The target is a bacterial nucleotidyltransferase. Its binding site spans a helix bearing both hydrophobic and basic side chains, a neighboring strand and the surrounding loops.

Target sequence: MAGDQPSPLDTASAQVLRELAVRYGVRDIRVFGSRSRGDARPDSDLDLLVRVDYERGVGRRLVRFCLEASRLLGLRVDVVTERSLDPTLHARILREARALP

Starting design, a 67-residue minibinder: MSKKKEYVVEERKVKGPIQSMRDLLDIGLKMLKAAGIEVDENDLPPMAIDFDPKTKTYYVTASVTEQ

Predicted complex (target, then binder):
Amino acid sequence: MAGDQPSPLDTASAQVLRELAVRYGVRDIRVFGSRSRGDARPDSDLDLLVRVDYERGVGRRLVRFCLEASRLLGLRVDVVTERSLDPTLHARILREARALP
Amino acid sequence: MSKKKEYVVEERKVKGPIQSMRDLLDIGLKMLKAAGIEVDENDLPPMAIDFDPKTKTYYVTASVTEQ
Repeated sequence: MAGDQPSPLDTASAQVLRELAVRYGVRDIRVFGSRSRGDARPDSDLDLLVRVDYERGVGRRLVRFCLEASRLLGLRVDVVTERSLDPTLHARILREARALP
Repeated sequence: MSKKKEYVVEERKVKGPIQSMRDLLDIGLKMLKAAGIEVDENDLPPMAIDFDPKTKTYYVTASVTEQ
């Protein structure tokens, strides 16, 4: 049953992220960190793993995605891409990453 | 049509690994503040973050628009 577990993020917030993703060319959003592990507080950062096409302008689009998500959700949103992580961090983050609800 | 040019005020190289893009955003915001560029929290800052996977280097670029 998809979405029957306590989600790292509520459905309304997930929909906001999906809409921003379309706007800024962000794909494959997953939650990791404390909200994925289940030890988050209400004010914990929202840690997102995303995919982007590395094309011109991606750096500005990622900044805009992160900041607008933070404003709309009222949380500190942090974004990483799979290619930007040290290999030693990849395995842990990929194991704990969870799809949006 | 009139086109405004952006001039790079500063670019910093940040070697990985990093834990988050938020750290790089904070660097860029500090660069803008040091350059005397005010950033309204309701506006998008004039900065970009790019990553070169070959050198594992992040480039944080702050810019200003030509008047």

All structures and effects on binding here are computed, not measured. Substitutions are always in the binder, and the residues they contact belong to the target.

The first variant is Ser20Thr + Arg22Tyr. Loop residue Ser20 hydrogen-bonds to target Asp78, while helical Arg22 lies against Arg76 and Asp78 and bonds to Ser70 and the Val77 backbone. The pair seems to diminish predicted affinity. No reliable pose emerges, though tyrosine plausibly cannot reproduce arginine's hydrogen bonds.

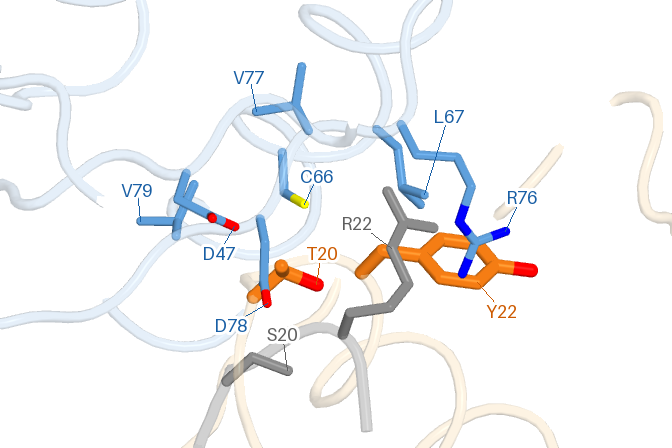
Ser20Thr + Arg22Tyr on the earlier pose near target Arg76 and Asp78, with old side chains gray, new ones orange and target residues blue. Each close-up shows one of several predicted models, with close polar atoms joined by dashes; some don't hold up in repeat predictions, and the text doesn't count them.

Arg22Lys + Asn42His + Pro45Leu changes the same arginine and two loop residues: Asn42 grazes target Arg71, and Pro45 rests on Leu67. Modeling suggests that the binder loses affinity. Its placement is uncertain, so contacts cannot explain the loss.

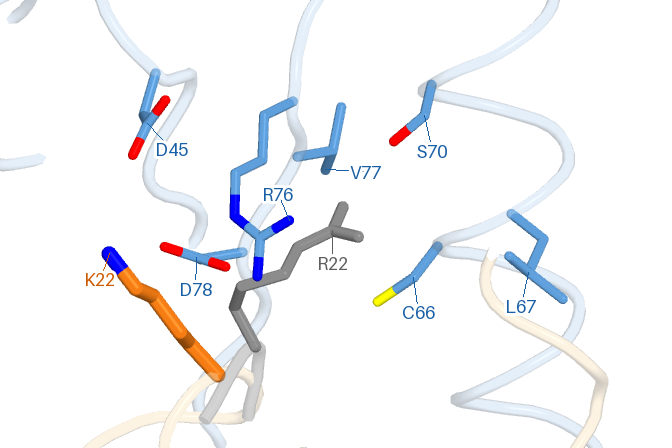
Arg22Lys near target Ser70, Arg76 and Asp78.

Arg22Lys + Leu44Lys + Lys56Gln again replaces the arginine, along with Leu44, which contacts target Arg64 and Leu67, and strand residue Lys56, which brushes Pro87. The predicted association seems to hold. The pose differs, however: positions 22 and 56 make no lasting contact, and the Lys44 backbone bonds to target Arg76. This says little about lysine in the original pose, and the starting design remains the running best.

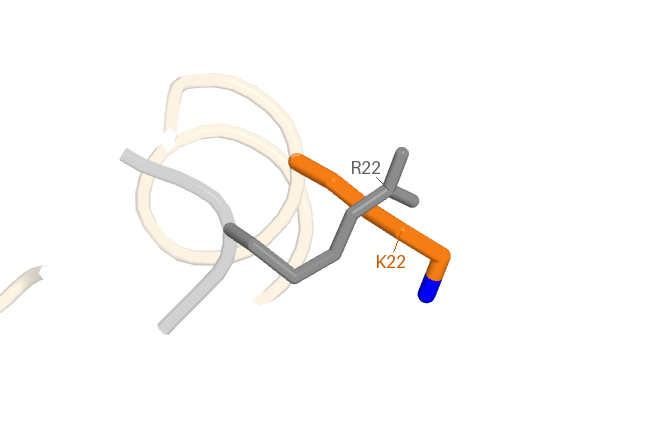
Arg22Lys, with the old binder laid onto the new pose and no target residue nearby.

In Glu41Thr + Phe51His, loop residue Glu41 only skims target Arg71, whereas strand residue Phe51 lies against Arg83 and Ser84. Computed affinity turns out lower. No dependable pose results; the smaller, more polar histidine may be a poor substitute for the phenyl ring.

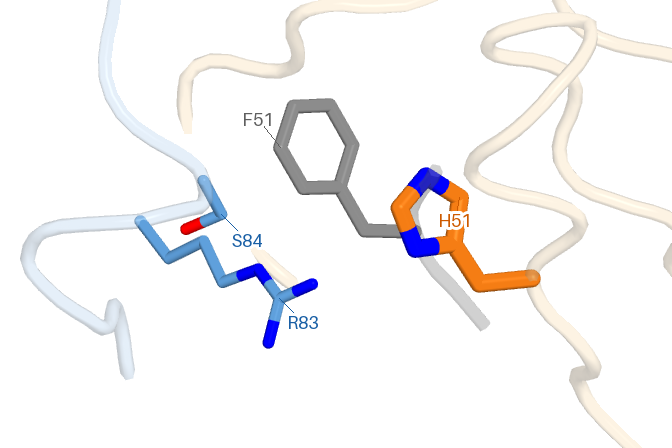
Phe51His beside target Arg83 and Ser84.

Arg22Gln + Leu25Tyr + Ala48Val alters the arginine, its helical neighbor Leu25, which sits on target Val63 and Cys66, and Ala48, which grazes Gly59, Arg60 and Val63. What you get is a decline in predicted binding. Without a trustworthy pose, the cause stays open.

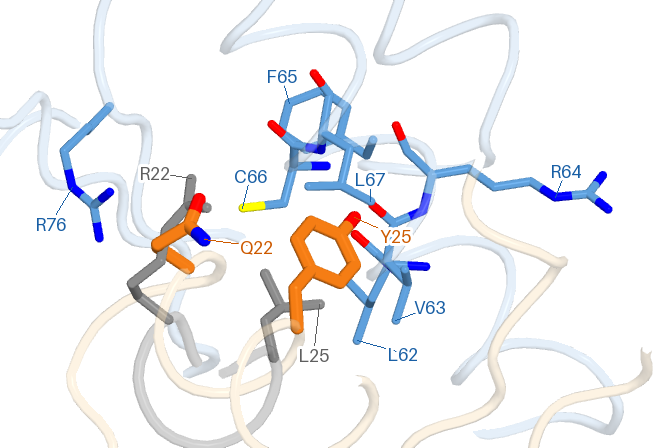
Arg22Gln + Leu25Tyr on the earlier pose near target Val63, Cys66 and Arg76.

Ser20Lys + Asn42Tyr + Ala48Ser replaces the serine bonded to target Asp78 and two residues with marginal contacts. It seems to leave modeled affinity intact. Lys20 forms salt bridges with target Asp45 and Asp47, the Tyr42 backbone bonds to Arg71, and Ser48 meets Gly59 and Arg60. Exposed salt bridges often repay little more than their desolvation cost, which may apply here. The variant is not kept.

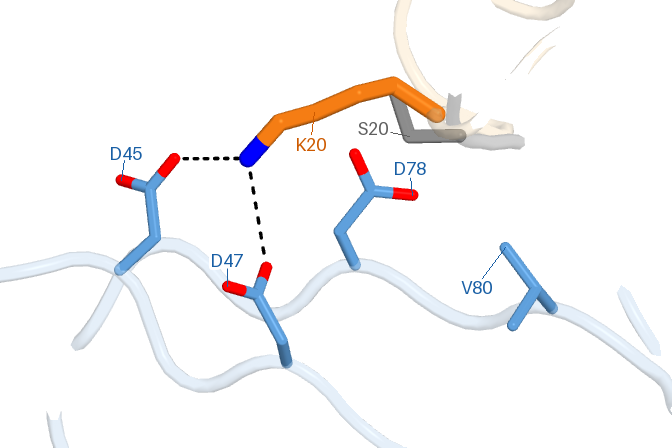
Ser20Lys among target Asp45, Asp47 and Asp78.

In Asp26Glu + Val39Lys + Tyr58Trp, Asp26 skims target Arg76, Val39 has no stable contact, and strand residue Tyr58 leans on and hydrogen-bonds to Ser84. Modeling suggests a gain in affinity, making this the running best. Trp58 spreads across target Tyr54, Val58 and Ser84, while the other two make no lasting contact. The pose shifts, bringing binder Pro17 onto target Leu89 and binder Ile18 onto Val80 and Leu89. The broad indole may favor this seating, although it is not tested alone.

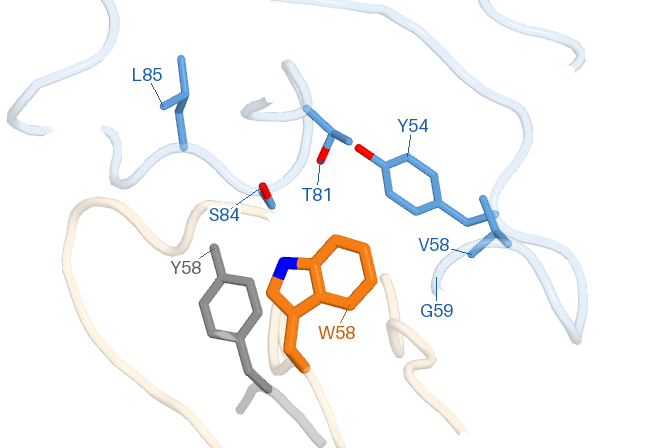
Tyr58Trp near target Tyr54, Val58 and Ser84.

Phe51Tyr + Pro53Asp changes a ring now resting on target Tyr54 and Ser84, and a loop proline grazing Arg83. The modeled association seems to hold. Tyr51 lies against Arg83 and Asp53 forms a salt bridge with it, but binder Trp58 leaves Ser84. Gains and losses may cancel, and the running best stands.

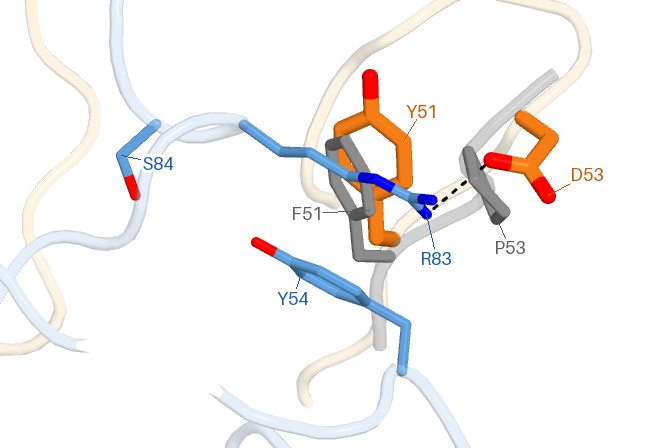
Phe51Tyr + Pro53Asp near target Tyr54, Arg83 and Ser84.

Leu44Glu + Pro45Gln + Ile49Asn acts along the target helix, where Leu44 covers Arg60, Val63 and Arg64, the Pro45 backbone bonds to Arg60, and Ile49 touches Gly59 and pairs with its backbone. Predicted affinity turns out far lower. Gln45 contacts Arg60, but Glu44 and Asn49 scarcely reach the target, and binder Pro17 and Ile18 lose Leu89. Making two hydrophobic side chains polar probably undermines the seating.

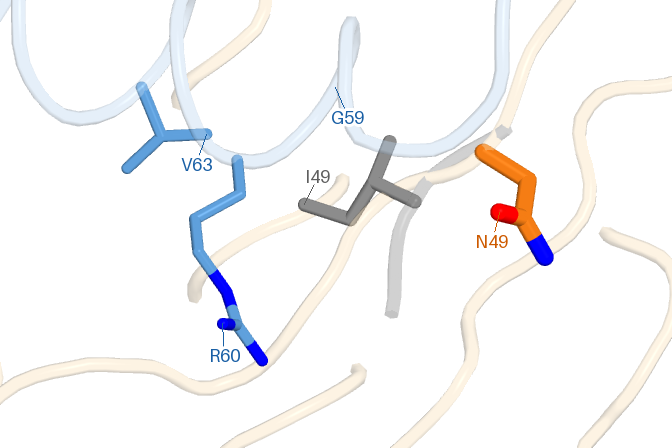
Ile49Asn beside target Gly59, Arg60 and Val63.

Leu25Ile + Ile49Leu + Lys56Val changes residues touching target Val63, Gly59 and, faintly, Arg83, respectively. The result is a decline in computed binding. Ile25 keeps Val63 and Leu49 reaches it too, but the backbone pairing with Gly59 disappears, as do hydrogen bonds to target Arg60 and Gly57. Beta-branched isoleucine at 49 may hold the strand's shape better.

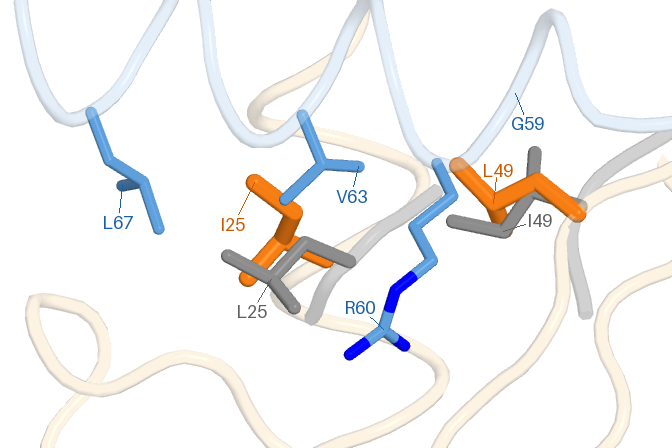
Ile49Leu + Leu25Ile near target Gly59, Val63 and Leu67.

Leu25Ile + Leu44Ile + Phe51Leu reshapes both leucines on target Val63 and the ring on Tyr54 and Ser84. It seems to diminish predicted affinity sharply. The binder cannot be placed reliably, which suggests that shape matters as well as hydrophobicity at one or more of these positions.

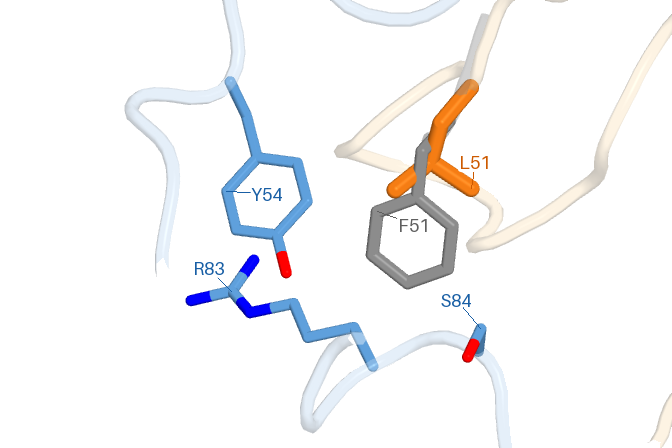
Phe51Leu near target Tyr54, Arg83 and Ser84.

Pro45Asp + Met47Leu replaces a loop residue and a strand residue whose backbones bond to target Arg60. Modeling suggests that the binder gains affinity, and both are carried forward. Those bonds persist, and binder Met21 gains contact with Val63. An acid near target Arg60 and Arg64 may help electrostatically, though no salt bridge appears in this model.

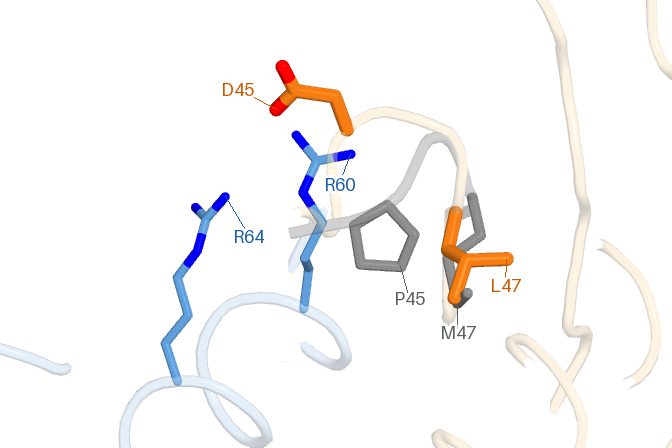
Pro45Asp + Met47Leu near target Arg60 and Arg64, with the old binder laid onto the new pose.

In Gln19Val + Ser20Thr + Met31Ile, only Ser20 has a steady partner, target Asp78. The predicted association seems to improve, giving a new running best. Thr20 keeps the hydrogen bond and adds packing against Asp78 and Val80, plausibly through its methyl group. Val19 only brushes the target, and Ile31 makes no lasting contact. Elsewhere, binder Ile18 reaches target Phe32, binder Leu25 reaches Leu67, and binder Asp45 forms a salt bridge with Arg64.

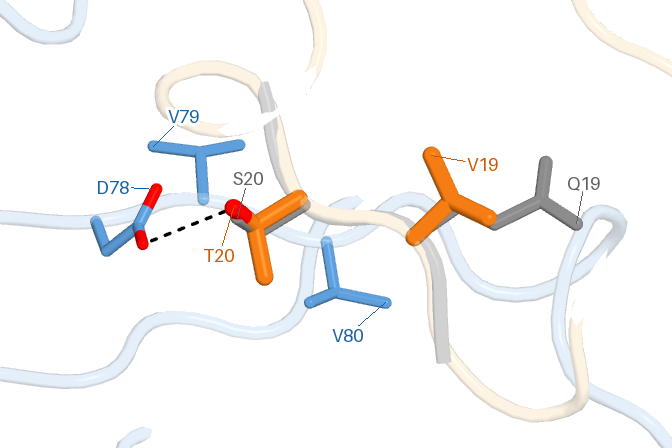
Ser20Thr + Gln19Val along target Asp78, Val79 and Val80.

Asp23Lys + Ile27Thr + Val64Ala changes two helix positions and one strand position, none in steady contact with the target. Computed affinity turns out higher, and all three are kept. The new residues also lack contacts, but binder Glu26 now forms a salt bridge with target Arg76, so the benefit is probably indirect.

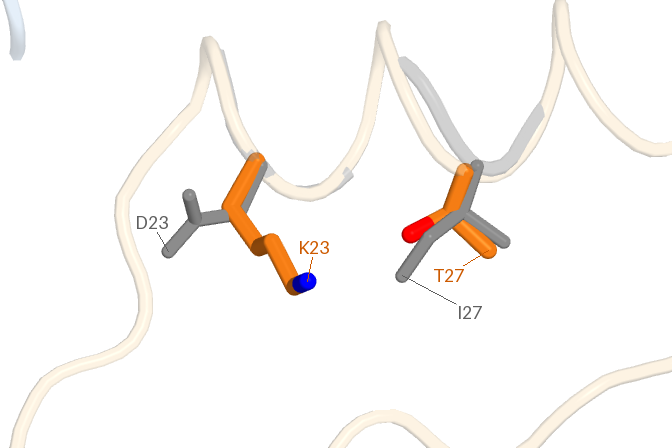
Asp23Lys + Ile27Thr, with no target residue close enough to draw.

Lys30Ala + Leu32Trp + Pro46Leu likewise alters helix and loop residues without stable target partners. What you get is an improvement in predicted binding, and the variant becomes the running best. None of the new side chains engages the target, and the contacts do not explain the gain.

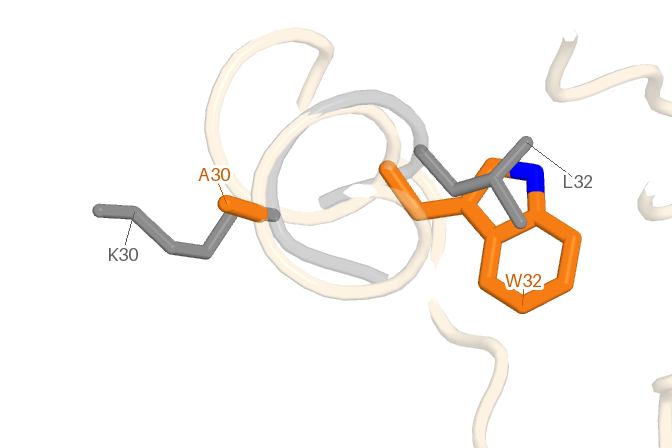
Lys30Ala + Leu32Trp, with no target residue nearby.

In Ile18Phe + Met21Arg + Lys56Glu, Ile18 nestles among target Phe32, Val80, Leu85 and Leu89. Met21 covers Leu62, Val63 and Val79 and pairs with the Val79 backbone, while Lys56 bonds to the backbones of Arg83 and Leu85. The combination seems to diminish modeled affinity greatly. No credible pose remains. Placing a charge in Met21's hydrophobic patch is a likely cause, though crowding at 18 or charge reversal at 56 could contribute.

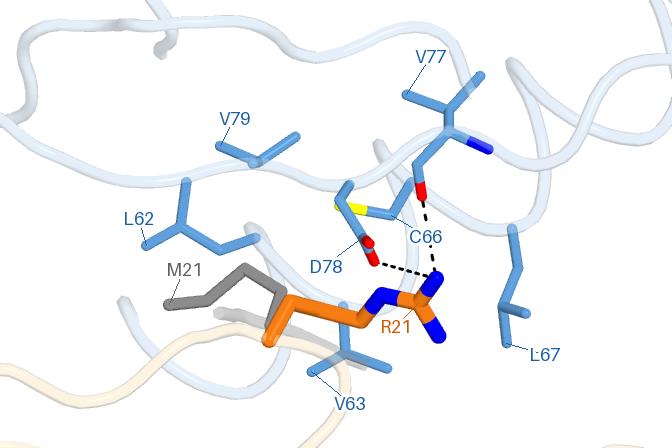
Met21Arg among target Leu62, Val63 and Val79.

Met21Pro + Leu25Tyr changes that methionine and the leucine lying on target Val63 and Leu67. Modeling suggests a loss of affinity. Both new side chains keep the same partners, but proline has no amide hydrogen, and the backbone bond to Val79 vanishes. Binder Pro17 also loses target Asp86 and Leu89. The missing backbone bond is a plausible cause.

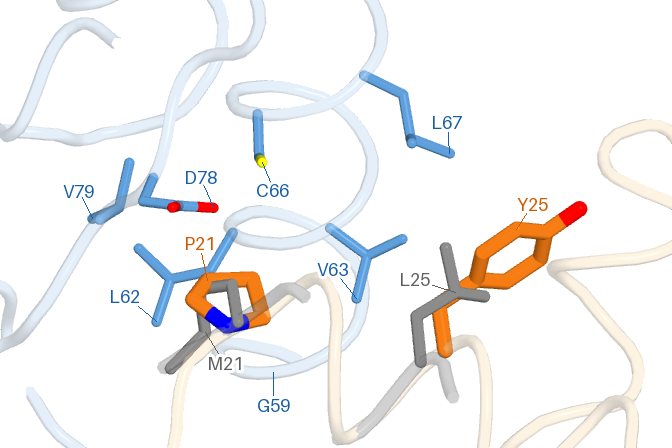
Met21Pro + Leu25Tyr near target Val63, Leu67 and Val79.

Arg22Ser + Leu25Tyr + Leu47Met replaces the same leucine, the arginine bonded to target Ser70, Val77 and Asp78, and a residue whose backbone bonds to Arg60. The predicted association seems to hold, and the running best stands. Ser22 bonds to Asp78 through both side chain and backbone, perhaps compensating for arginine, while Tyr25 and Met47 preserve their positions' contacts. Tolerance of Tyr25 here points toward proline as the problem in the preceding variant.

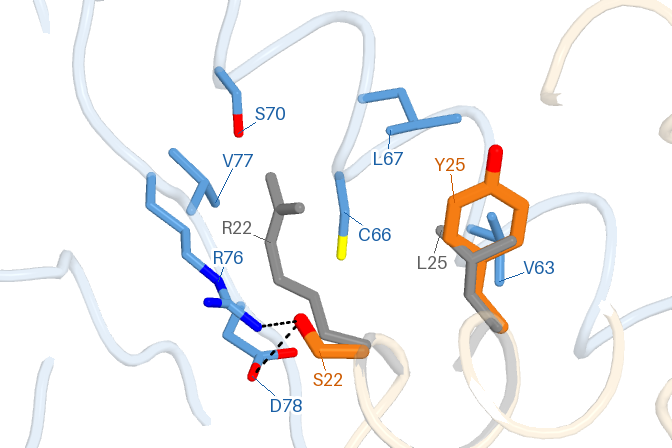
Arg22Ser + Leu25Tyr near target Val63, Leu67 and Asp78.

Leu25Ile + Leu44Gly + Phe51Asn changes the two leucines on the target helix and the ring on Tyr54 and Ser84. Computed affinity turns out far lower. Ile25 loses Leu67, and Gly44 makes no lasting contact. Asn51 touches Tyr54 and bonds to Arg83, apparently too little to replace the lost nonpolar surface.

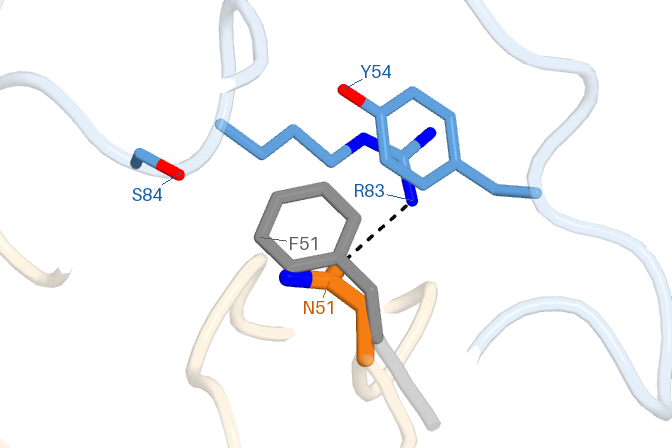
Phe51Asn near target Tyr54, Arg83 and Ser84.

The best design overall is the one completed by Lys30Ala + Leu32Trp + Pro46Leu, and it is predicted to bind far better than the start, with a confidently modeled interface. It also carries Gln19Val, Ser20Thr, Asp23Lys, Asp26Glu, Ile27Thr, Met31Ile, Val39Lys, Pro45Asp, Met47Leu, Tyr58Trp and Val64Ala.

Its sequence: MSKKKEYVVEERKVKGPIVTMRKLLETGLAIWKAAGIEKDENDLDLLAIDFDPKTKTWYVTASATEQ

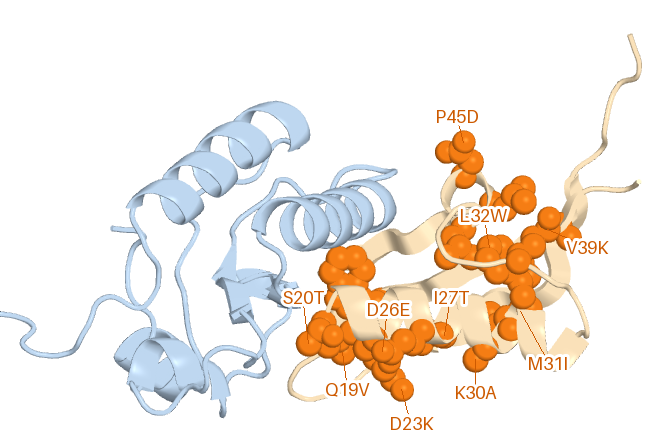
The final complex, with the target pale blue, the binder pale orange and side chains that differ from the start as orange spheres.

The predictions favor a binder that combines well-fitted hydrophobic side chains with backbone hydrogen bonds to target Gly59, Arg60, Val79 and Asp86. Binder Met21, Leu25, Leu44 and Ile49 cover the target helix, Pro17 and Ile18 meet the patch around target Leu89, and aromatic rings at 51 and 58 rest against target Tyr54 and Ser84. Around this core, the models favor threonine at 20 facing target Asp78 and acids at 26 and 45 facing target Arg76 and Arg64. Serine at 22 and tyrosine at 25 are tolerated together.

The models disfavor variants with charge or proline at 21, nonaromatic or small polar residues at 51, or less hydrophobic bulk at 44 and 49, and even those swapping leucine and isoleucine at the interface fare worse. Because substitutions come in groups throughout, each positional preference remains an inference.